# Designing an antibody Fv against a CR-type domain-containing protein

Target, a CR-type domain-containing protein from the Terrabacteria group: MMLHKCAFCQGTGKVRRSFKHGFSTCQVCSGRGMNYVEEPAVTCVFCGGTGIQPNAYPYALLTCSVCSGKGVVTLKEPSILCPDCSGAGRTVDGRLYCLTCKGKGRVESKESGVKV

Starting Fv, numbered sequentially along each chain: VH: EVQLVESGAEVKKPGASVKVSCKASGYTFDGYAMHWVRQAPGQRLEWMGWIIIYNDLTKYSQKFQDRVTITRDTSASTAYMELSSLRSEDTAIYYCARFPVYMADDPDEDPEPYTIYWGQGTLVTVSS VL: QSALTQPASVSGSPGQSITISCTGTSSDIGGGNYVSWFQQHPGKAPKLMLYDVSKRPSGVSSRFSGSKSGNTASLTISGLQAEDEADYYCSSKGFNNDWVFGGGTKLTVL

A model of the two together, with the target as the first chain:
Amino acid sequence: MMLHKCAFCQGTGKVRRSFKHGFSTCQVCSGRGMNYVEEPAVTCVFCGGTGIQPNAYPYALLTCSVCSGKGVVTLKEPSILCPDCSGAGRTVDGRLYCLTCKGKGRVESKESGVKV
Amino acid sequence: EVQLVESGAEVKKPGASVKVSCKASGYTFDGYAMHWVRQAPGQRLEWMGWIIIYNDLTKYSQKFQDRVTITRDTSASTAYMELSSLRSEDTAIYYCARFPVYMADDPDEDPEPYTIYWGQGTLVTVSS
Amino acid sequence: QSALTQPASVSGSPGQSITISCTGTSSDIGGGNYVSWFQQHPGKAPKLMLYDVSKRPSGVSSRFSGSKSGNTASLTISGLQAEDEADYYCSSKGFNNDWVFGGGTKLTVL
Repeated sequence: MMLHKCAFCQGTGKVRRSFKHGFSTCQVCSGRGMNYVEEPAVTCVFCGGTGIQPNAYPYALLTCSVCSGKGVVTLKEPSILCPDCSGAGRTVDGRLYCLTCKGKGRVESKESGVKV
Repeated sequence: EVQLVESGAEVKKPGASVKVSCKASGYTFDGYAMHWVRQAPGQRLEWMGWIIIYNDLTKYSQKFQDRVTITRDTSASTAYMELSSLRSEDTAIYYCARFPVYMADDPDEDPEPYTIYWGQGTLVTVSS
Repeated sequence: QSALTQPASVSGSPGQSITISCTGTSSDIGGGNYVSWFQQHPGKAPKLMLYDVSKRPSGVSSRFSGSKSGNTASLTISGLQAEDEADYYCSSKGFNNDWVFGGGTKLTVL
């Protein structure tokens, strides 16, 4: 377990909810600005590390469904490219995360059932 | 009303850097995102990246990610775009654009907060 | 960087209606209602004509209307006037919140 800067709030511990409302405590890090993540951690390919859900709402900030807003995911080695998304972490139409790799873009070799 | 005023035109040599400023007024600066878009002569609009003002979160287009840096100074209500390692093909007009980050709560709500406003553009010329 | 497809040019006579198409994918136009249209006169910054597919900002004539079906958005200008002669760009939110532009359409008023 290592501390990583919370991507969703950019380490501030606060999020702005709208142009009309002020700030609230970041729900991802509970205001700490940092999240514990089990190593090894890699950048979330589904959101590109922003912690923001792609293609879901107008710029209203929703947490990424793959990394839960942390911007990083645990990915143990050895791993291979996901055979279904070829590393993209998303479906062909680009709207949903790939279920085979759970949006990570890679599958762990010993647990995936995929033969190399 | 809402205004985005960019810095003046620049002439640069290949290999140099340029930093364009975009001063915002007439709205709550940290409630929005700022995008940077360029347009080479006779060419289409080309997105370069954005910054969410309140938390400094940035995202860059893949084409520019190695050379572009977008920043802001909230106390000055100013966003900046810096492009390094300039080439002649970087000759273009560079625009800032205010972008809404939030949904309207009411469909009959004033449209101004959801309106995209553009700066006047900054011509950057890269020549020997 | 992804691009939306627009016709290179359209033309019409004063008083007619014209429609400009903008075709993308399920990852951009088909993914939501974040289509905007911009008018650009020579030497000027783009001006927002429509946002969220069909909504007009204050001061934009009701002659400008928009729609979307599937992966294609459309801008319609009715009662065409000489001052409508300009370049028109569509844009959409892309995957991962990128901003995706069309190639532009030159409107000529004959």

All structures and binding changes here are computed predictions, and none is confirmed by measurement.

## Design 1

Problem: Heavy-chain G31, in CDR-H1, only grazes target R16. Does G31A make a better binder than the starting design?

Solution: Yes, it is predicted to bind better, and it becomes the working design. A31 packs against target R16 and F19, so the added methyl group probably fills a small gap. Heavy-chain Y102 also gains contact with target L61, while V101 loses a backbone hydrogen bond to target A60.

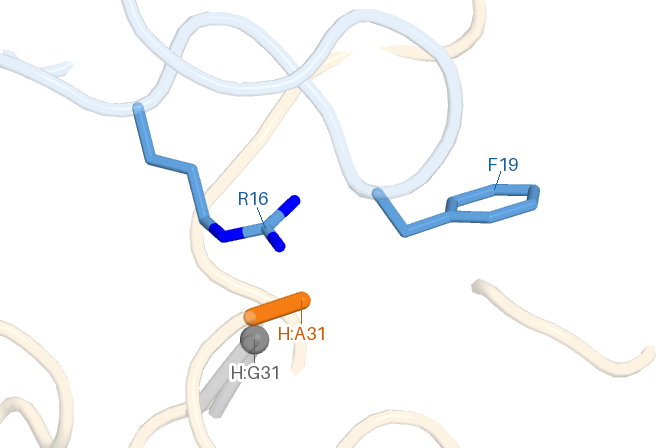
Heavy-chain G31A beside target R16 and F19, with the old residue gray, the new one orange and target residues blue. Dashes in these pictures mark polar contacts in a single prediction; some don't hold up in repeat predictions, and the text doesn't count them.

## Design 2

Problem: Light-chain G30, in CDR-L1, hydrogen-bonds through its backbone to target R95. What happens to binding with G30E?

Solution: Predicted binding decreases, and the edit is dropped. E30 makes no lasting contact, not even a salt bridge to R95. The backbone bond may depend on a loop shape that glycine adopts more easily.

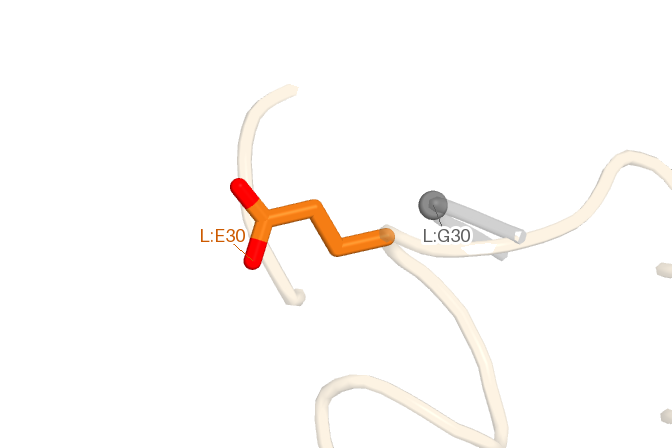
Light-chain G30E, with no target residue near enough to draw.

## Design 3

Problem: Heavy-chain F99, in CDR-H3, has no stable target contact in the working design. Is the F99Y variant a tighter or a looser binder?

Solution: Neither; predicted affinity is about the same, so F99 stays. Y99 also lacks a stable contact, which suggests its hydroxyl finds no partner. Light-chain Y34 stops packing on target Y57, at no evident cost.

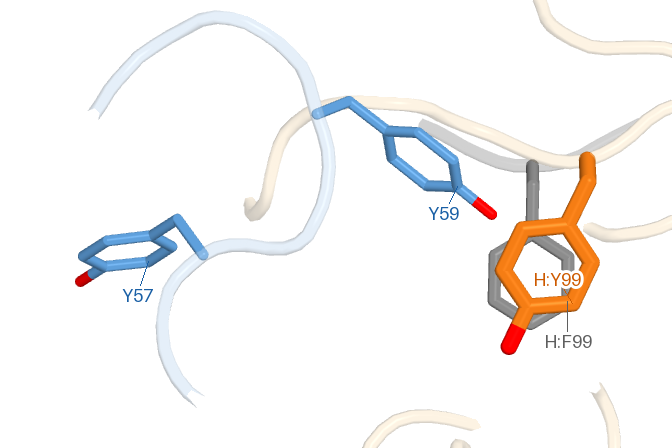
Heavy-chain F99Y with target Y57 and Y59.

## Design 4

Problem: Heavy-chain Y54, in CDR-H2, rests on target V15, R16 and F23. Light-chain D52, in CDR-L2, has no consistent contact. How would a binder carrying heavy-chain Y54H + light-chain D52S fare?

Solution: Far worse, by prediction, and both edits are discarded. The complex has no reliable pose from which to read contacts. Histidine's smaller, more polar ring may suit this largely hydrophobic patch poorly, but D52S could also contribute.

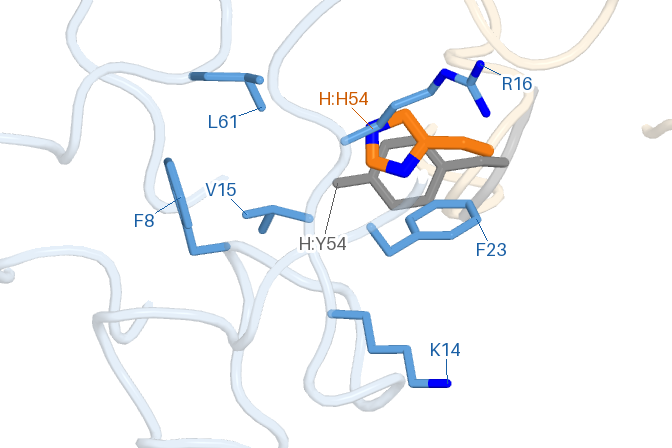
Heavy-chain Y54H with target residues including V15, R16 and F23.

## Design 5

Problem: In CDR-H3, heavy-chain Y102 packs against target R16, R17, S18 and L61, and E109 forms a salt bridge with target K20. Light-chain N96, in CDR-L3, brushes target F46, C47 and P54. Does heavy-chain Y102G + E109D + light-chain N96H give a better binder?

Solution: Yes, binding is predicted to improve, and all three edits join the working design. H96 hydrogen-bonds to the backbone of target V45 and F46 and packs on C47. G102 only skims target P58 through L61, and D109 loses the salt bridge, but heavy-chain M103 now covers target R16 and R17. The histidine's bonds and a repacked CDR-H3 may outweigh the losses, though no single edit can be credited.

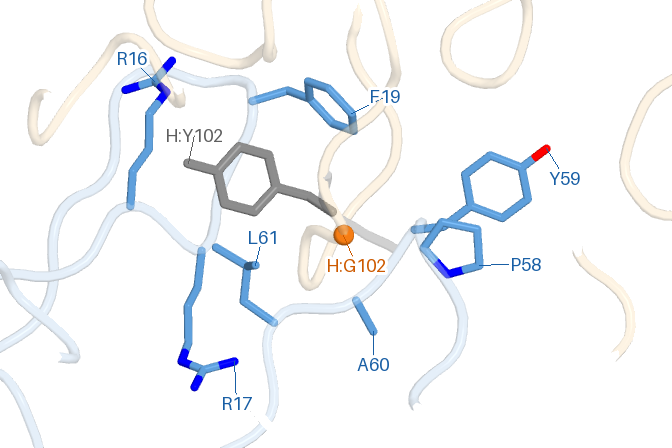
Heavy-chain Y102G with target R16, R17, F19 and P58 through L61.

## Design 6

Problem: Heavy-chain Y54 lies on target V15, R16 and F23, and P113, in CDR-H3, on target F19. Light-chain K93, in CDR-L3, touches target N55. What happens to binding with heavy-chain Y54L + P113F + light-chain K93I?

Solution: Predicted binding falls sharply, so the working design stands. No dependable pose emerges. Leucine lacks tyrosine's flat face, and replacing proline could reshape CDR-H3, but the three edits cannot be separated.

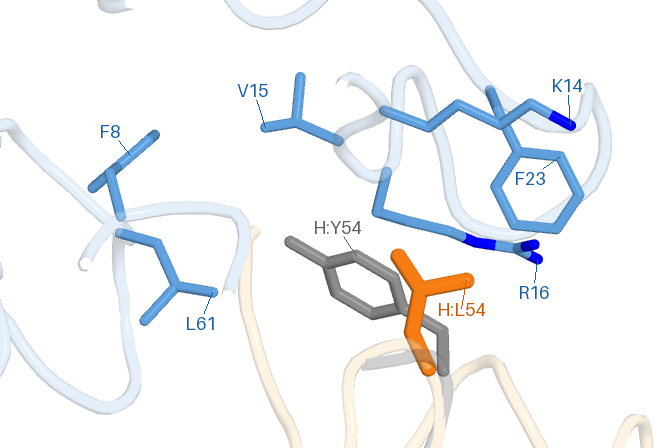
Heavy-chain Y54L with target residues including V15, R16 and F23.

## Design 7

Problem: Heavy-chain N55, in CDR-H2, packs against target Q10. Is the N55Q variant tighter or looser?

Solution: Much looser, as modelled, and N55 stays. Q55 makes only glancing contact with target F8, C9, Q10, V15 and L61. The amide is unchanged, so the extra length probably spoils a close fit, and new packing between light-chain W99 and target Y57 does not compensate.

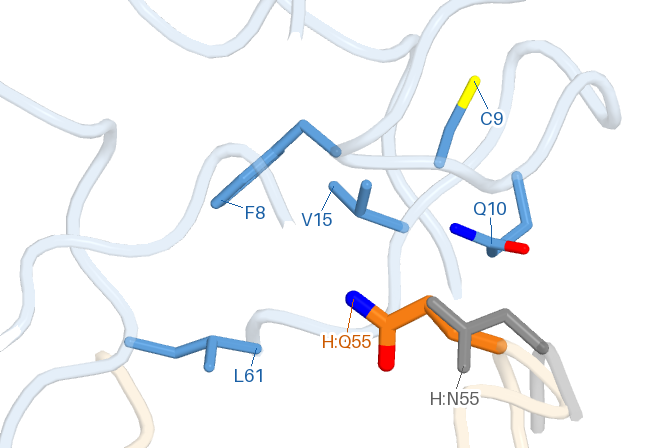
Heavy-chain N55Q with target F8, C9, Q10, V15 and L61.

## Design 8

Problem: Heavy-chain Y54 packs against target V15, R16 and F23. Were the binder to carry Y54K alone, how would it fare?

Solution: It is expected to fare far worse, and the edit is rejected. Changing this one residue is enough to leave the pose uncertain. Lysine likely fails to replace the ring's packing, and it brings a positive charge close to target R16.

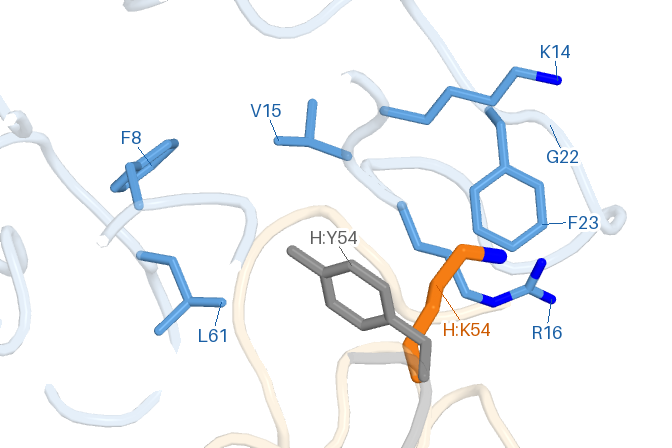
Heavy-chain Y54K, laid onto the working design's pose, with target residues including K14, V15, R16 and F23.

## Design 9

Problem: Heavy-chain T28, in CDR-H1, touches target H21, and L57, in CDR-H2, touches target Q10 and T50. Light-chain K55, in CDR-L2, has no stable contact. Does heavy-chain T28L + L57V + light-chain K55R make a better binder?

Solution: No, it is predicted to be much poorer, and none of the edits is kept. L28 leaves H21 and just grazes target F19, the shorter V57 keeps Q10 but loses T50, and R55 finds no partner. Lost heavy-chain packing is a plausible cause, though no edit is tested alone.

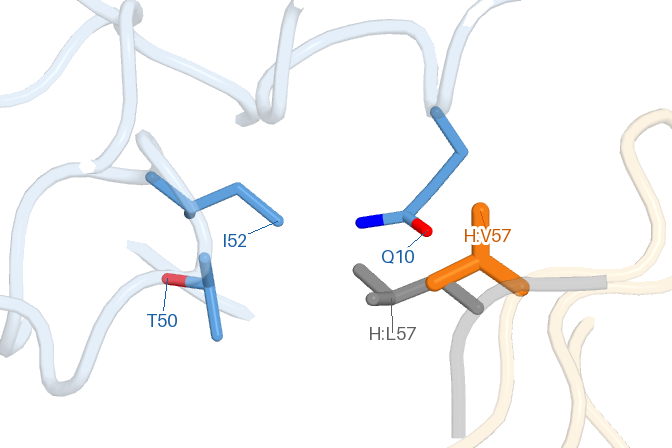
Heavy-chain L57V with target Q10, T50 and I52.

## Design 10

Problem: Heavy-chain P100, in CDR-H3, lightly touches target P58 and Y59. Light-chain H96 hydrogen-bonds to the backbone of target V45 and F46 and packs on C47. What happens to binding with heavy-chain P100M + light-chain H96I?

Solution: Computed binding decreases, and the pair is dropped. M100 packs on target F19, but I96, whose side chain cannot hydrogen-bond, only brushes target F46 and R90. Losing the histidine's bonds may explain the decline, as may losing proline's rigidity.

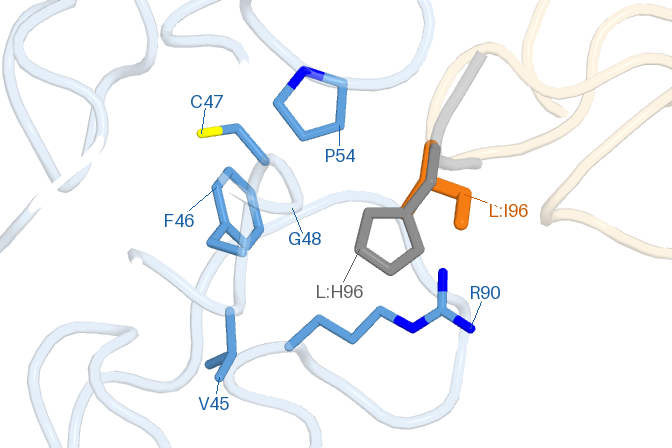
Light-chain H96I with target residues including V45, F46, C47 and R90.

## Design 11

Problem: Heavy-chain Y54 sits against target V15, R16 and F23. Is the Y54F variant tighter or looser?

Solution: Neither; its predicted affinity roughly matches the working design, which keeps Y54. F54 preserves that packing and also reaches target L61. Alongside the histidine, leucine and lysine variants, this suggests that the six-membered aromatic ring matters and the hydroxyl is dispensable.

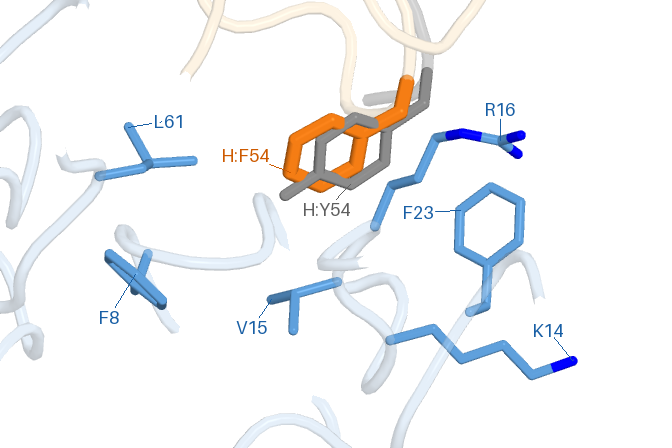
Heavy-chain Y54F with target residues including V15, R16, F23 and L61.

## Design 12

Problem: Light-chain S26, in CDR-L1, packs on target D93 and hydrogen-bonds to its backbone. Light-chain D52 now hydrogen-bonds to target Y57 and packs on Y57 and Y59. How would light-chain S26K + D52M fare?

Solution: Far worse in the prediction, so neither edit is kept. K26 trades the backbone bond for a salt bridge to D93 and packs on target R95, while M52 retains only Y59. An exposed salt bridge may not repay the lost hydrogen bonds, but the contacts do not fully explain so large a drop.

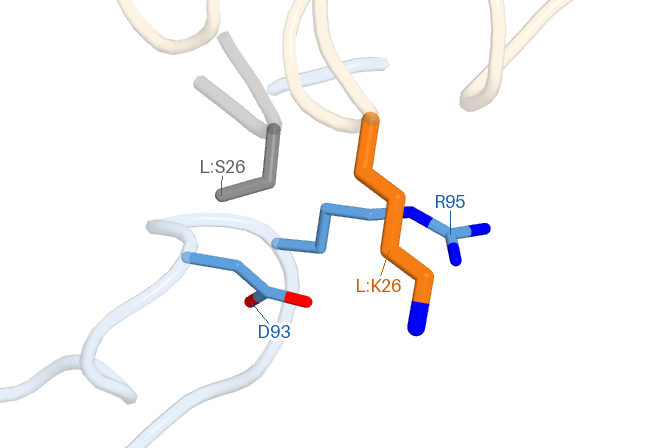
Light-chain S26K with target D93 and R95.

## Design 13

Problem: Heavy-chain N55 packs on target Q10. In CDR-H3, V101 skims target F19, P58 and Y59, and D108 forms a salt bridge with target K20. Does heavy-chain N55Y + V101L + D108S give a better binder?

Solution: No, predicted binding is far poorer, and the working design is unchanged. The pose is too uncertain to assign contacts. Tyrosine may be too large where even glutamine is unfavorable, and serine cannot form the salt bridge, but the cause is not isolated.

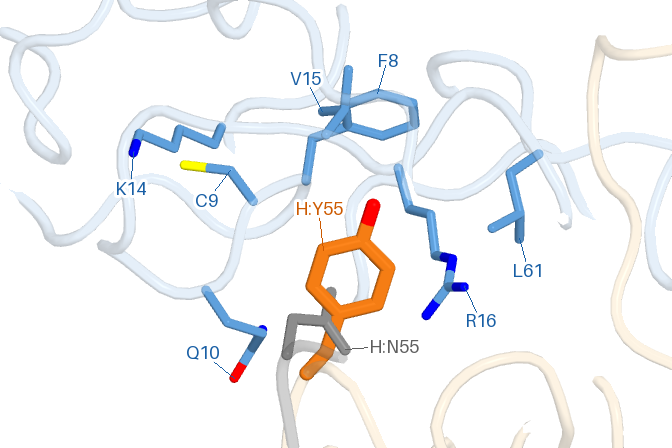
Heavy-chain N55Y with target residues including F8, C9, Q10 and V15.

## Design 14

Problem: Light-chain Y34, in CDR-L1, hydrogen-bonds to the backbone of target N55, A56 and Y57 and packs along N55 through P58. Light-chain K93 touches target N55. What happens to binding with light-chain Y34F + K93G?

Solution: Predicted binding rises sharply, and both edits enter the working design. F34 packs on target P58 and Y59 and hydrogen-bonds to Y59 through its own backbone, while G93 has no lasting contact. Target Y57 now nestles against heavy-chain A33, W50 and I52. Removing the hydroxyl and the lysine side chain may let this target loop settle between the two chains, though neither edit is tested alone.

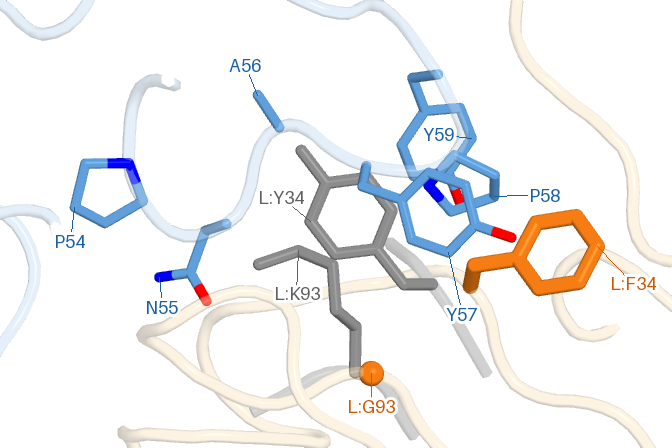
Light-chain Y34F + K93G with target P54 through Y59.

## The final design

Design 14 is the best overall and is predicted to bind far better than the start, with a confidently modelled interface. It carries heavy-chain G31A + Y102G + E109D and light-chain Y34F + K93G + N96H.

Final sequence: VH: EVQLVESGAEVKKPGASVKVSCKASGYTFDAYAMHWVRQAPGQRLEWMGWIIIYNDLTKYSQKFQDRVTITRDTSASTAYMELSSLRSEDTAIYYCARFPVGMADDPDDDPEPYTIYWGQGTLVTVSS VL: QSALTQPASVSGSPGQSITISCTGTSSDIGGGNFVSWFQQHPGKAPKLMLYDVSKRPSGVSSRFSGSKSGNTASLTISGLQAEDEADYYCSSGGFHNDWVFGGGTKLTVL

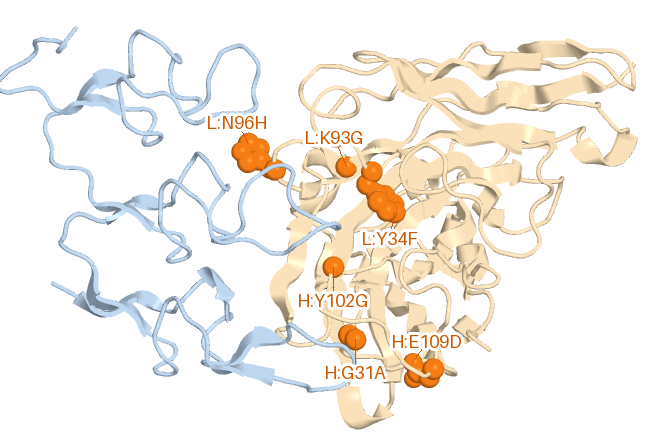
The final complex, with the target pale blue, the binder pale orange and the changed side chains as orange spheres.

## What the target wants from a binder

At target V15, R16 and F23, the predictions favor tyrosine or phenylalanine at heavy-chain 54. Nearby, they favor a short asparagine at heavy-chain 55 against target Q10, and alanine over glycine at heavy-chain 31 against target R16 and F19. In the final model, heavy-chain L57 covers target Q10, T50 and I52, M103 lies along target R16 through F19, and the acidic D30 and D108 pair with target R16 and K20.

The predictions also favor room and aromatic packing for target Y57 through Y59. Heavy-chain H35 and W50 and light-chain W99 surround Y57, while light-chain F34, favored together with G93, meets P58 and Y59. Light-chain F95 packs on target F46 and P54, and the polar H96, D52 and S26 supply hydrogen bonds to the target.

The predictions disfavor lysine at heavy-chain 54, a longer side chain at heavy-chain 55 and glutamate in place of light-chain G30. Less certainly, because those edits come in groups, they disfavor histidine or leucine at heavy-chain 54, shortening heavy-chain L57, and hydrophobic replacements for light-chain D52 or H96.